# Substitutions in a nanobody against a THUMP domain-containing protein

Target, a THUMP domain-containing protein: MTDIEAAIREAFEHTEYDLGSVAVNRRQVRVPVIEEGADPDALRAVIEEALGADALATVTVTTERIAGEDTVGTVVSFRYRG

Starting nanobody, numbered sequentially along the chain: QLQLVETGGGLVKPGGSLRLSCVVSGFVSRFYELAWVRQAPGKELEWVSSIRLFKNIKYYEDSVKGRFTISTDNAKNTLYLQMSSLKPEDTAVYYCARVKRRFNRDYYTHWGQGTQVTVSS

The predicted pose of the binder on its target:
């Protein structure tokens, strides 16, 4: 588990949200949340608490089927700058 | 550890009002969802209302909409349930709880001891 992934998972432990498989490839980060239509502002706020507000670039939020789950989730993708 | 303590229950006549309080102590994340849940004698637990603390997004069970209001006072670390137009069927023990969502199911991971509300003529 990367330091980035560990920080994200720690921050989400103190929320209502359940995570799928977090992906970190160099500076590209993908954070799948197992809740359809989760509030993008809330998810961004959690990740910013984990990594720092200035550490997130090119943030996108999409609705996707989560691999290994029979459900639709909300995925936050961003470039880590810190 | 999160701790929840309910107060404010009592006996009230139909049509009356009552405000329940839940004092929250220990670690509280602004990303928690807190709920009021009730249990009438011999009945299953019934979710009443919840609030997601981030942006104070409020949810209500259909039978209490327009009569009950959930709110928080961050300065006092307190969750409230303002109940009005009370009916005999609202009689129950009311619990404050933390909700955790998992696989399309809500789990209540922390509970208070409950406070009795009795609505009777």
């Amino acid at each position: 588990m990367t330091d980035i992934e560990a920080a994200i998972r720690e921050a989400f432990e103190h929320t209502e949200y359940d995570l799928g498989s977090v992906a970190v490839n160099r500076r590209q980060v993908r954070v799948p949340v197992i809740e359809e239509g989760a509030d993008p502002d809330a998810l961004r706020a959690v990740i910013e608490e984990a990594l720092g507000a200035d550490a997130l670039a090119t943030v996108t939020v999409t609705t996707e089927r989560i691999a290994g789950e029979d459900t639709v989730g909300t995925v936050v993708s961003f470039r880590y700058r810190g | 550890q999160l701790q929840l303590v309910e107060t404010g229950g009592g006996l009230v006549k139909p049509g009356g009002s009552l405000r329940l309080s839940c004092v929250v102590s220990g670690f509280v994340s602004r990303f928690y969802e807190l709920a009021w849940v009730r249990q009438a004698p011999g009945k299953e637990l019934e979710w009443v209302s919840s609030i997601r603390l981030f942006k104070n997004i409020k949810y209500y069970e259909d039978s209490v909409k327009g009569r009950f209001t959930i709110s928080t006072d961050n300065a006092k670390n307190t969750l409230y349930l303002q109940m009005s137009s009370l009916k005999p069927e609202d009689t129950a023990v009311y619990y404050c709880a933390r909700v955790k969502r998992r696989f399309n199911r809500d789990y209540y991971t922390h509970w208070g001891q409950g406070t009795q509300v009795t609505v009777s003529s």

Nothing was measured in a lab: every structure and outcome here is a computed prediction.

## 1. F to T at position 31

With this substitution, the binder was predicted to hold the target less firmly. Neither version could be placed reliably on the target, so no contact explains the drop. The starting design remained the template, the best sequence so far on which each candidate was built.

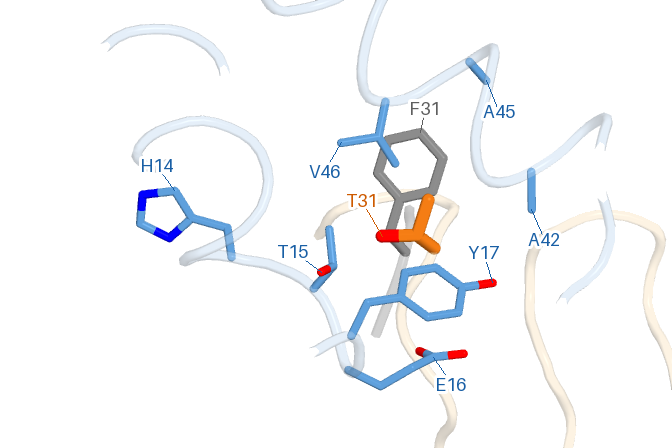
F to T at position 31, with the old side chain gray, the new one orange and target residues including T15, A45 and V46 blue. Throughout, dashed lines are the polar contacts of just the one model drawn; only those that persist from model to model count as bonds in the text.

## 2. F to I at position 31, R to F at position 101

Predicted binding after this pair was worse than the template's. It removed a ring at one site and a positive charge at the other, but without a dependable pose or separate tests, neither could be blamed.

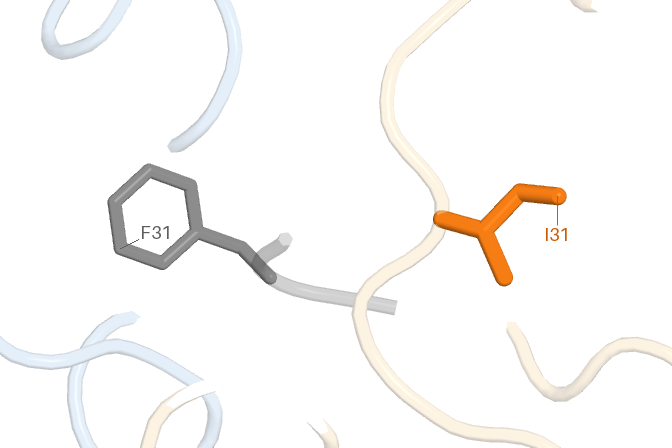
F to I at position 31, with the old binder laid onto the new pose and no target residue close enough to draw.

## 3. S to D at position 29, Y to H at position 32

These two CDR1 substitutions sent modelled binding down. They added an acid and shrank an aromatic side chain, with effects at the interface that the uncertain structures could not show.

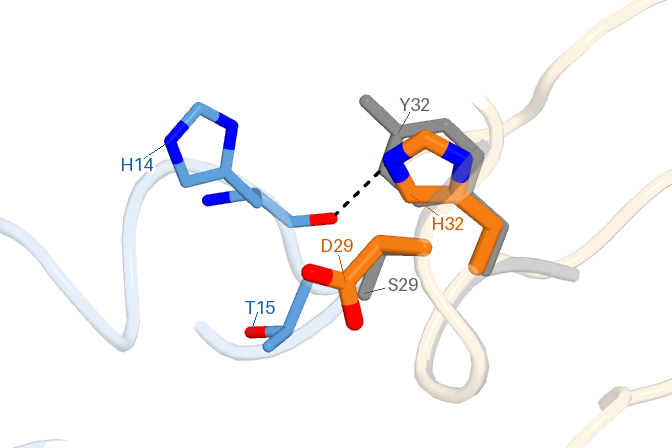
S to D at position 29 and Y to H at position 32, with target H14 and T15.

## 4. S to H at position 29

With histidine here, the binder was expected to grip less firmly. The loop may have preferred a small residue, though there were no trustworthy contacts to support that reading.

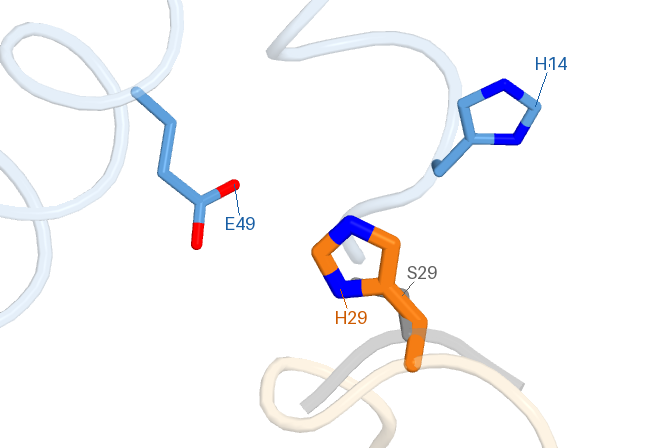
S to H at position 29, with target H14 and E49.

## 5. S to L at position 29

Computed binding with leucine was worse than the template's, and the pose stayed unresolved. A polar and a hydrophobic replacement had now both lost, suggesting that serine's small size or its hydroxyl mattered.

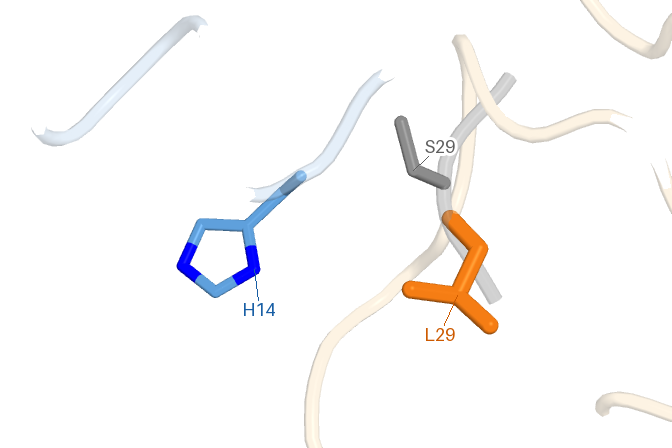
S to L at position 29, with target H14.

## 6. F to Y at position 103

This CDR3 substitution moved predicted binding up, and the candidate became the template. The binder now took a well-defined position, with its Y103 backbone hydrogen bonded to target D18. Tyrosine adds only a side-chain hydroxyl, so that backbone bond did not itself explain the gain.

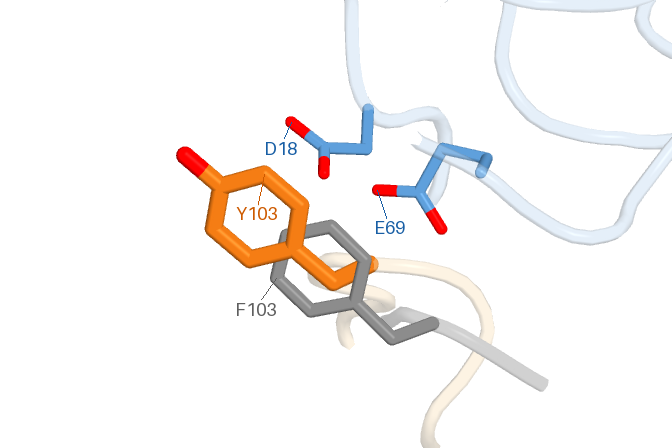
F to Y at position 103, with target D18 and E69.

## 7. R to W at position 30

With tryptophan here, the binder was predicted to hold far less firmly. Its R30 had formed a salt bridge with target E49, which a bulky neutral ring cannot replace, and the candidate had no reliable pose.

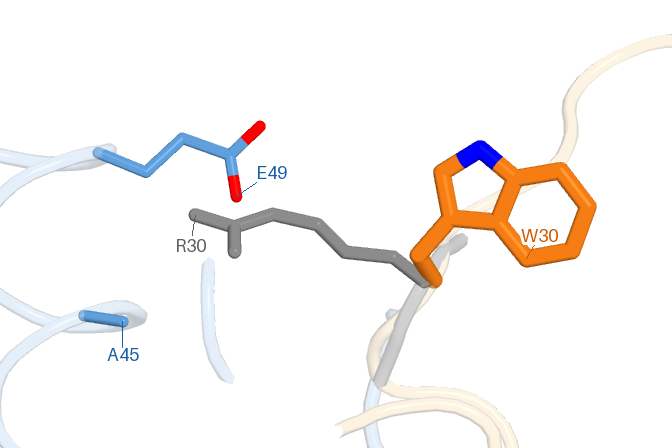
R to W at position 30, with target A45 and E49.

## 8. R to E at position 30

Modelled binding after this charge reversal was far worse than the template's. An acid replaced the partner of target E49, and the binder's placement became uncertain. Since neutral tryptophan had also done badly, the lost salt bridge was a likelier common cause than repulsion.

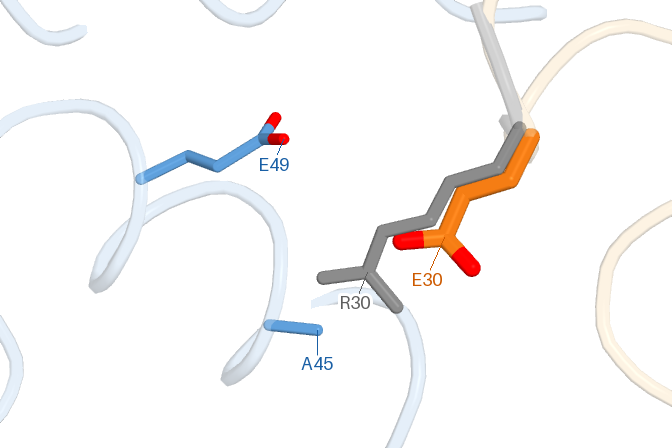
R to E at position 30, with target A45 and E49.

## 9. F to V at position 31, Y to H at position 32

Together these sent predicted binding sharply down. In the template, F31 lay against target T15, A45, V46 and E49, and binder Y32 against target H14. The candidate lost its defined pose, perhaps because valine underfilled that largely nonpolar patch, although histidine could have contributed.

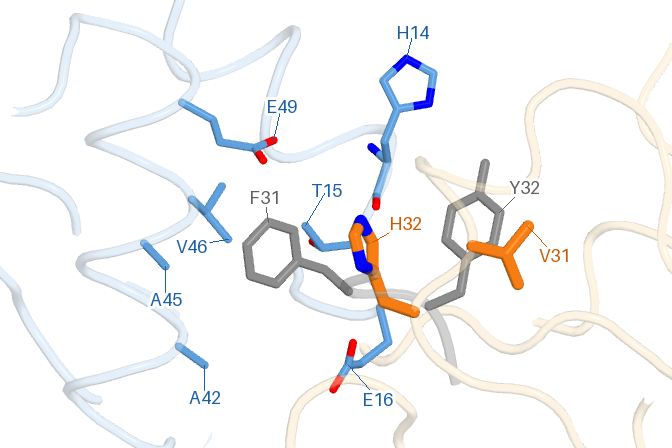
F to V at position 31 and Y to H at position 32, laid onto the earlier pose, with target residues including H14, T15, A45 and V46.

## 10. K to H at position 55

With this CDR2 substitution, the binder's computed hold was weaker. Its K55 had made salt bridges to target D39 and D41, whereas the candidate could not be placed with confidence. Histidine, shorter and mostly uncharged, was probably a poor partner for two acids.

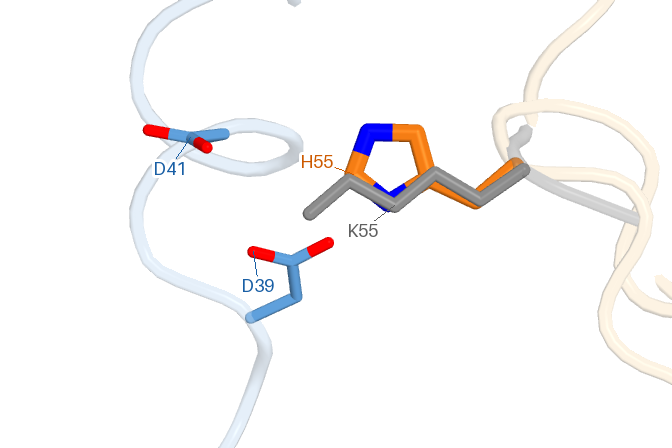
K to H at position 55, with target D39 and D41.

## 11. S to L at position 29, K to I at position 100

Expected binding after this pair was far worse than the template's. Binder S29 had hydrogen bonded to the target backbone at H14, and binder K100 to the target backbone at F12, T15 and Y17. Hydrocarbon side chains cannot donate such bonds, so either change might account for the unsettled pose.

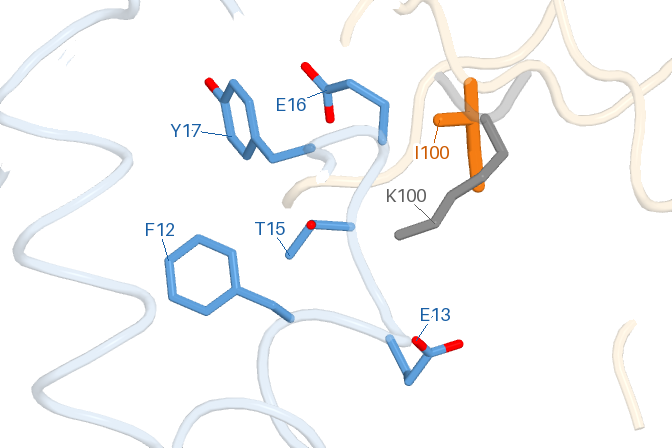
K to I at position 100, laid onto the earlier pose, with target residues including F12, T15 and Y17.

## 12. Y to M at position 32

Methionine raised predicted binding and was carried forward. Binder Y32 had rested on target H14, while M32 only grazed target H14 and E16.

Elsewhere, binder F31 gained a backbone-to-backbone hydrogen bond with target E16, binder K100 a salt bridge with target D18, and binder R101 contact with target E35. Binder Y103 lost its bond to target D18. A flexible side chain may have helped by letting the neighbouring loops settle.

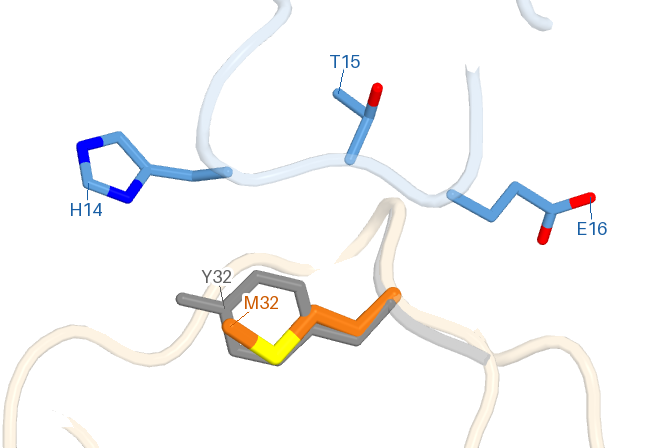
Y to M at position 32, with target H14, T15 and E16.

## 13. F to Y at position 31, F to I at position 54

With both substitutions, the binder was predicted to hold far less firmly. Its F31 had covered the target patch around V46, and its F54 the adjoining target D41, A42 and A45. No dependable pose remained. Burying a hydroxyl or losing a flat ring could each be costly, and this candidate did not separate them.

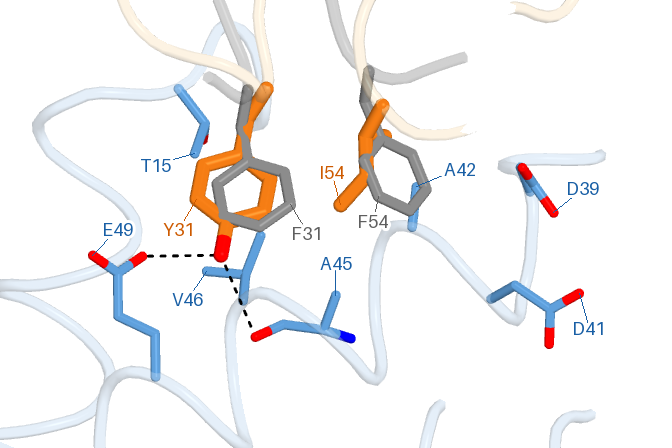
F to Y at position 31 and F to I at position 54, with target residues including D41, A42, A45 and V46.

## 14. E to S at position 33, R to N at position 52

Computed binding after this pair was far better, making it the new template. Binder E33 had sat against target E16, acid beside acid, whereas S33 hydrogen bonded to it. Binder N52 also hydrogen bonded to target E16, replacing arginine's salt bridges to target E16 and E35.

Binder N104 and Y107 gained contacts with target E35 and D18 respectively, while binder S29 and F31 each lost a hydrogen bond and binder F54 left target D41. Relief of charge repulsion was a plausible cause of the gain, but neither substitution was tested alone.

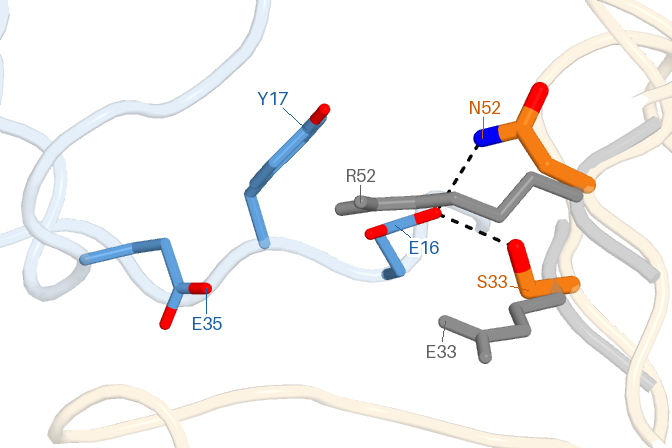
E to S at position 33 and R to N at position 52, with target E16, Y17 and E35.

## 15. F to W at position 27, S to T at position 33, N to R at position 52

This trio moved modelled binding up, and all three entered the template. Binder W27 lay on target H14 as phenylalanine had, and binder T33 kept the hydrogen bond to target E16. Binder R52 restored a salt bridge to that glutamate, and binder F54 regained target D41. Arginine may have been more useful without an acid at position 33, though its share was not isolated.

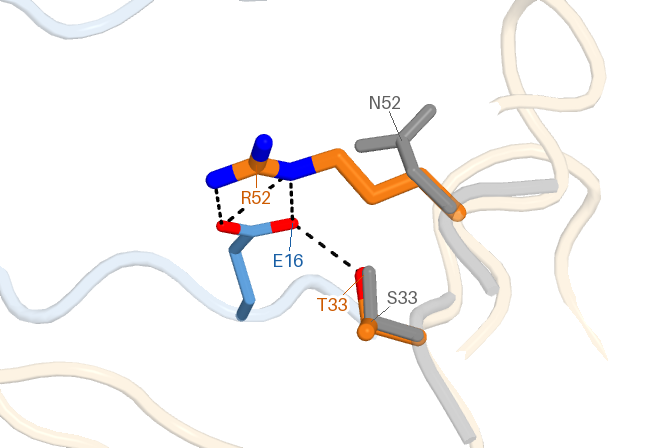
S to T at position 33 and N to R at position 52, with target E16.

## 16. W to T at position 27, F to N at position 31

With these two, the binder's predicted grip was far weaker. Small polar residues replaced the rings that had covered target H14 and the patch around target V46, and the pose became unreliable. Lost hydrophobic packing at either site was a likely reason.

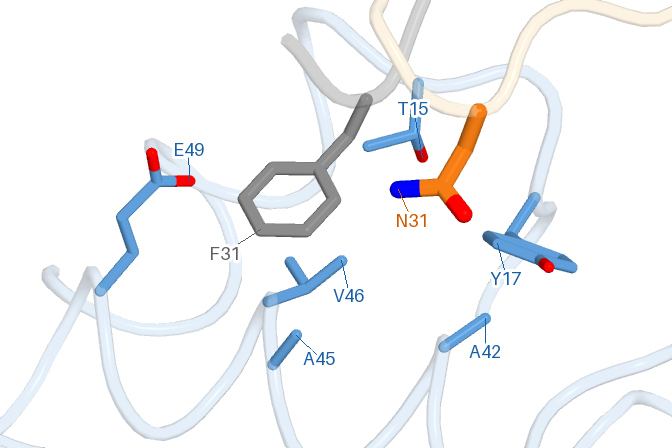
F to N at position 31, with target residues including T15, A45, V46 and E49.

## 17. W to F at position 27

Expected binding after this reversal was on par with the template, which kept W27. Both rings rested on target H14, so the larger one apparently added little. That suggested the gain in candidate 15 came from position 33, position 52 or both.

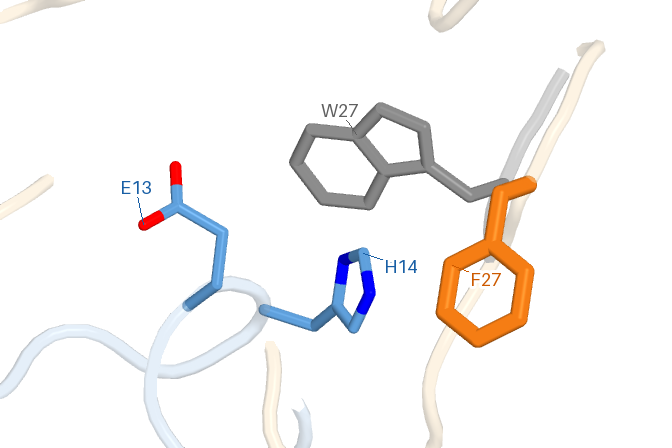
W to F at position 27, with target E13 and H14.

## 18. F to D at position 31, V to L at position 99, N to S at position 104

These three sent computed binding steeply down. In the template, F31 had covered its usual patch, V99 had only brushed target T15 and E16, and binder N104 had hydrogen bonded to target E35 and E36. The candidate had no credible placement. An acid on a nonpolar patch beside target E49 was a natural suspect, but the other changes could not be excluded.

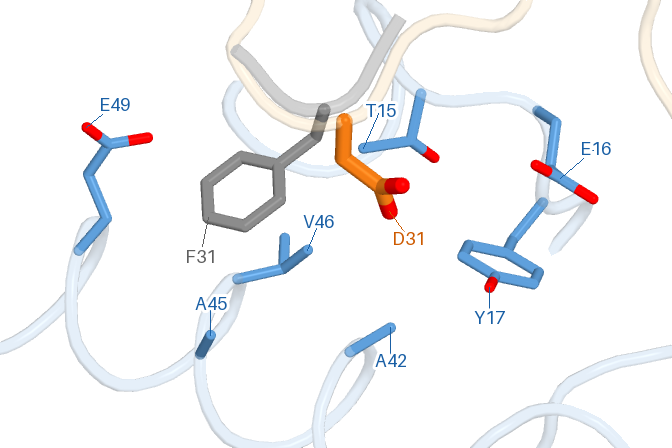
F to D at position 31, laid onto the earlier pose, with target residues including A45, V46 and E49.

## 19. Y to G at position 103

With glycine here, the binder was predicted to hold less firmly, so tyrosine stayed. In this template, Y103 lay against target I34, E69 and T71 and hydrogen bonded to that glutamate. Glycine kept only the backbone-to-backbone bond with target I34.

Binder K100 and N104 also lost contacts, while binder F31 gained a backbone bond and binder R52 a salt bridge. Those gains apparently did not offset the missing ring and, perhaps, a floppier loop.

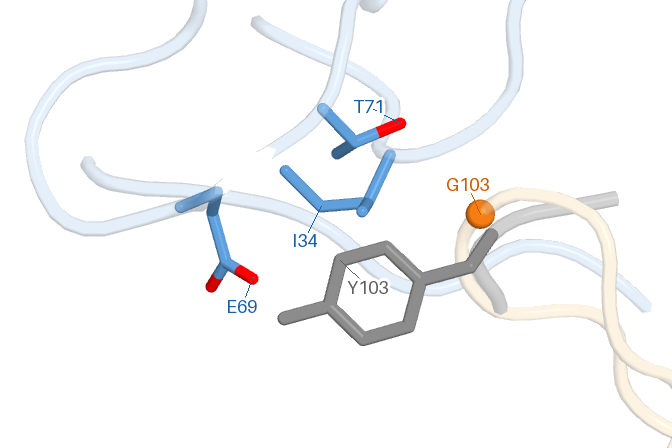
Y to G at position 103, with target I34, E69 and T71.

## The final design and what the target wants

Candidate 15 was the best overall, with far better predicted binding than the start: QLQLVETGGGLVKPGGSLRLSCVVSGWVSRFMTLAWVRQAPGKELEWVSSIRLFKNIKYYEDSVKGRFTISTDNAKNTLYLQMSSLKPEDTAVYYCARVKRRYNRDYYTHWGQGTQVTVSS

Its net substitutions were F to W at position 27, Y to M at position 32, E to T at position 33 and F to Y at position 103.

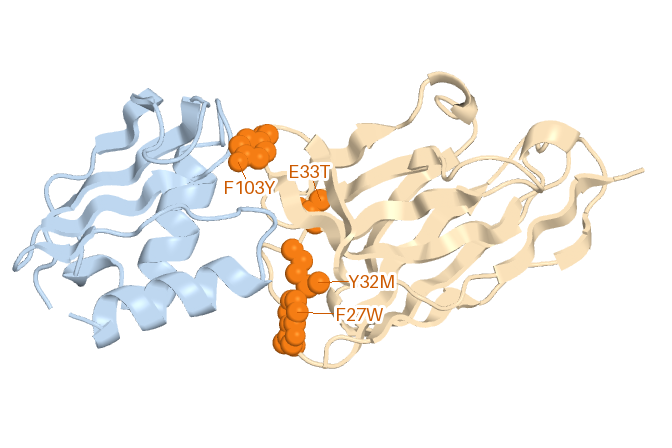
The final complex, with the target pale blue, the binder pale orange and the side chains that differ from the start as orange spheres.

The predictions favored positive charges facing this acidic surface. Binder R30 paired with target E49, binder R52 with target E16, and binder K55 with target D39 and D41. In CDR3, K100 and R102 met target D18, binder R101 met target E35, and binder R98 and K100 hydrogen bonded to the target backbone.

They also favored aromatic rings on the binder: F31 and F54 against the target helix around A45, Y103 over target I34, and either F or W at position 27 against target H14. Smaller or more flexible residues suited the sites between, with serine at position 29, methionine at 32 and serine or threonine at 33.

The predictions argued against an acid facing target E16, removing the binder's charges at 30 or 55, enlarging position 29 and stripping the ring from 103. Every candidate that replaced binder F31 also fared worse, although only one changed it alone.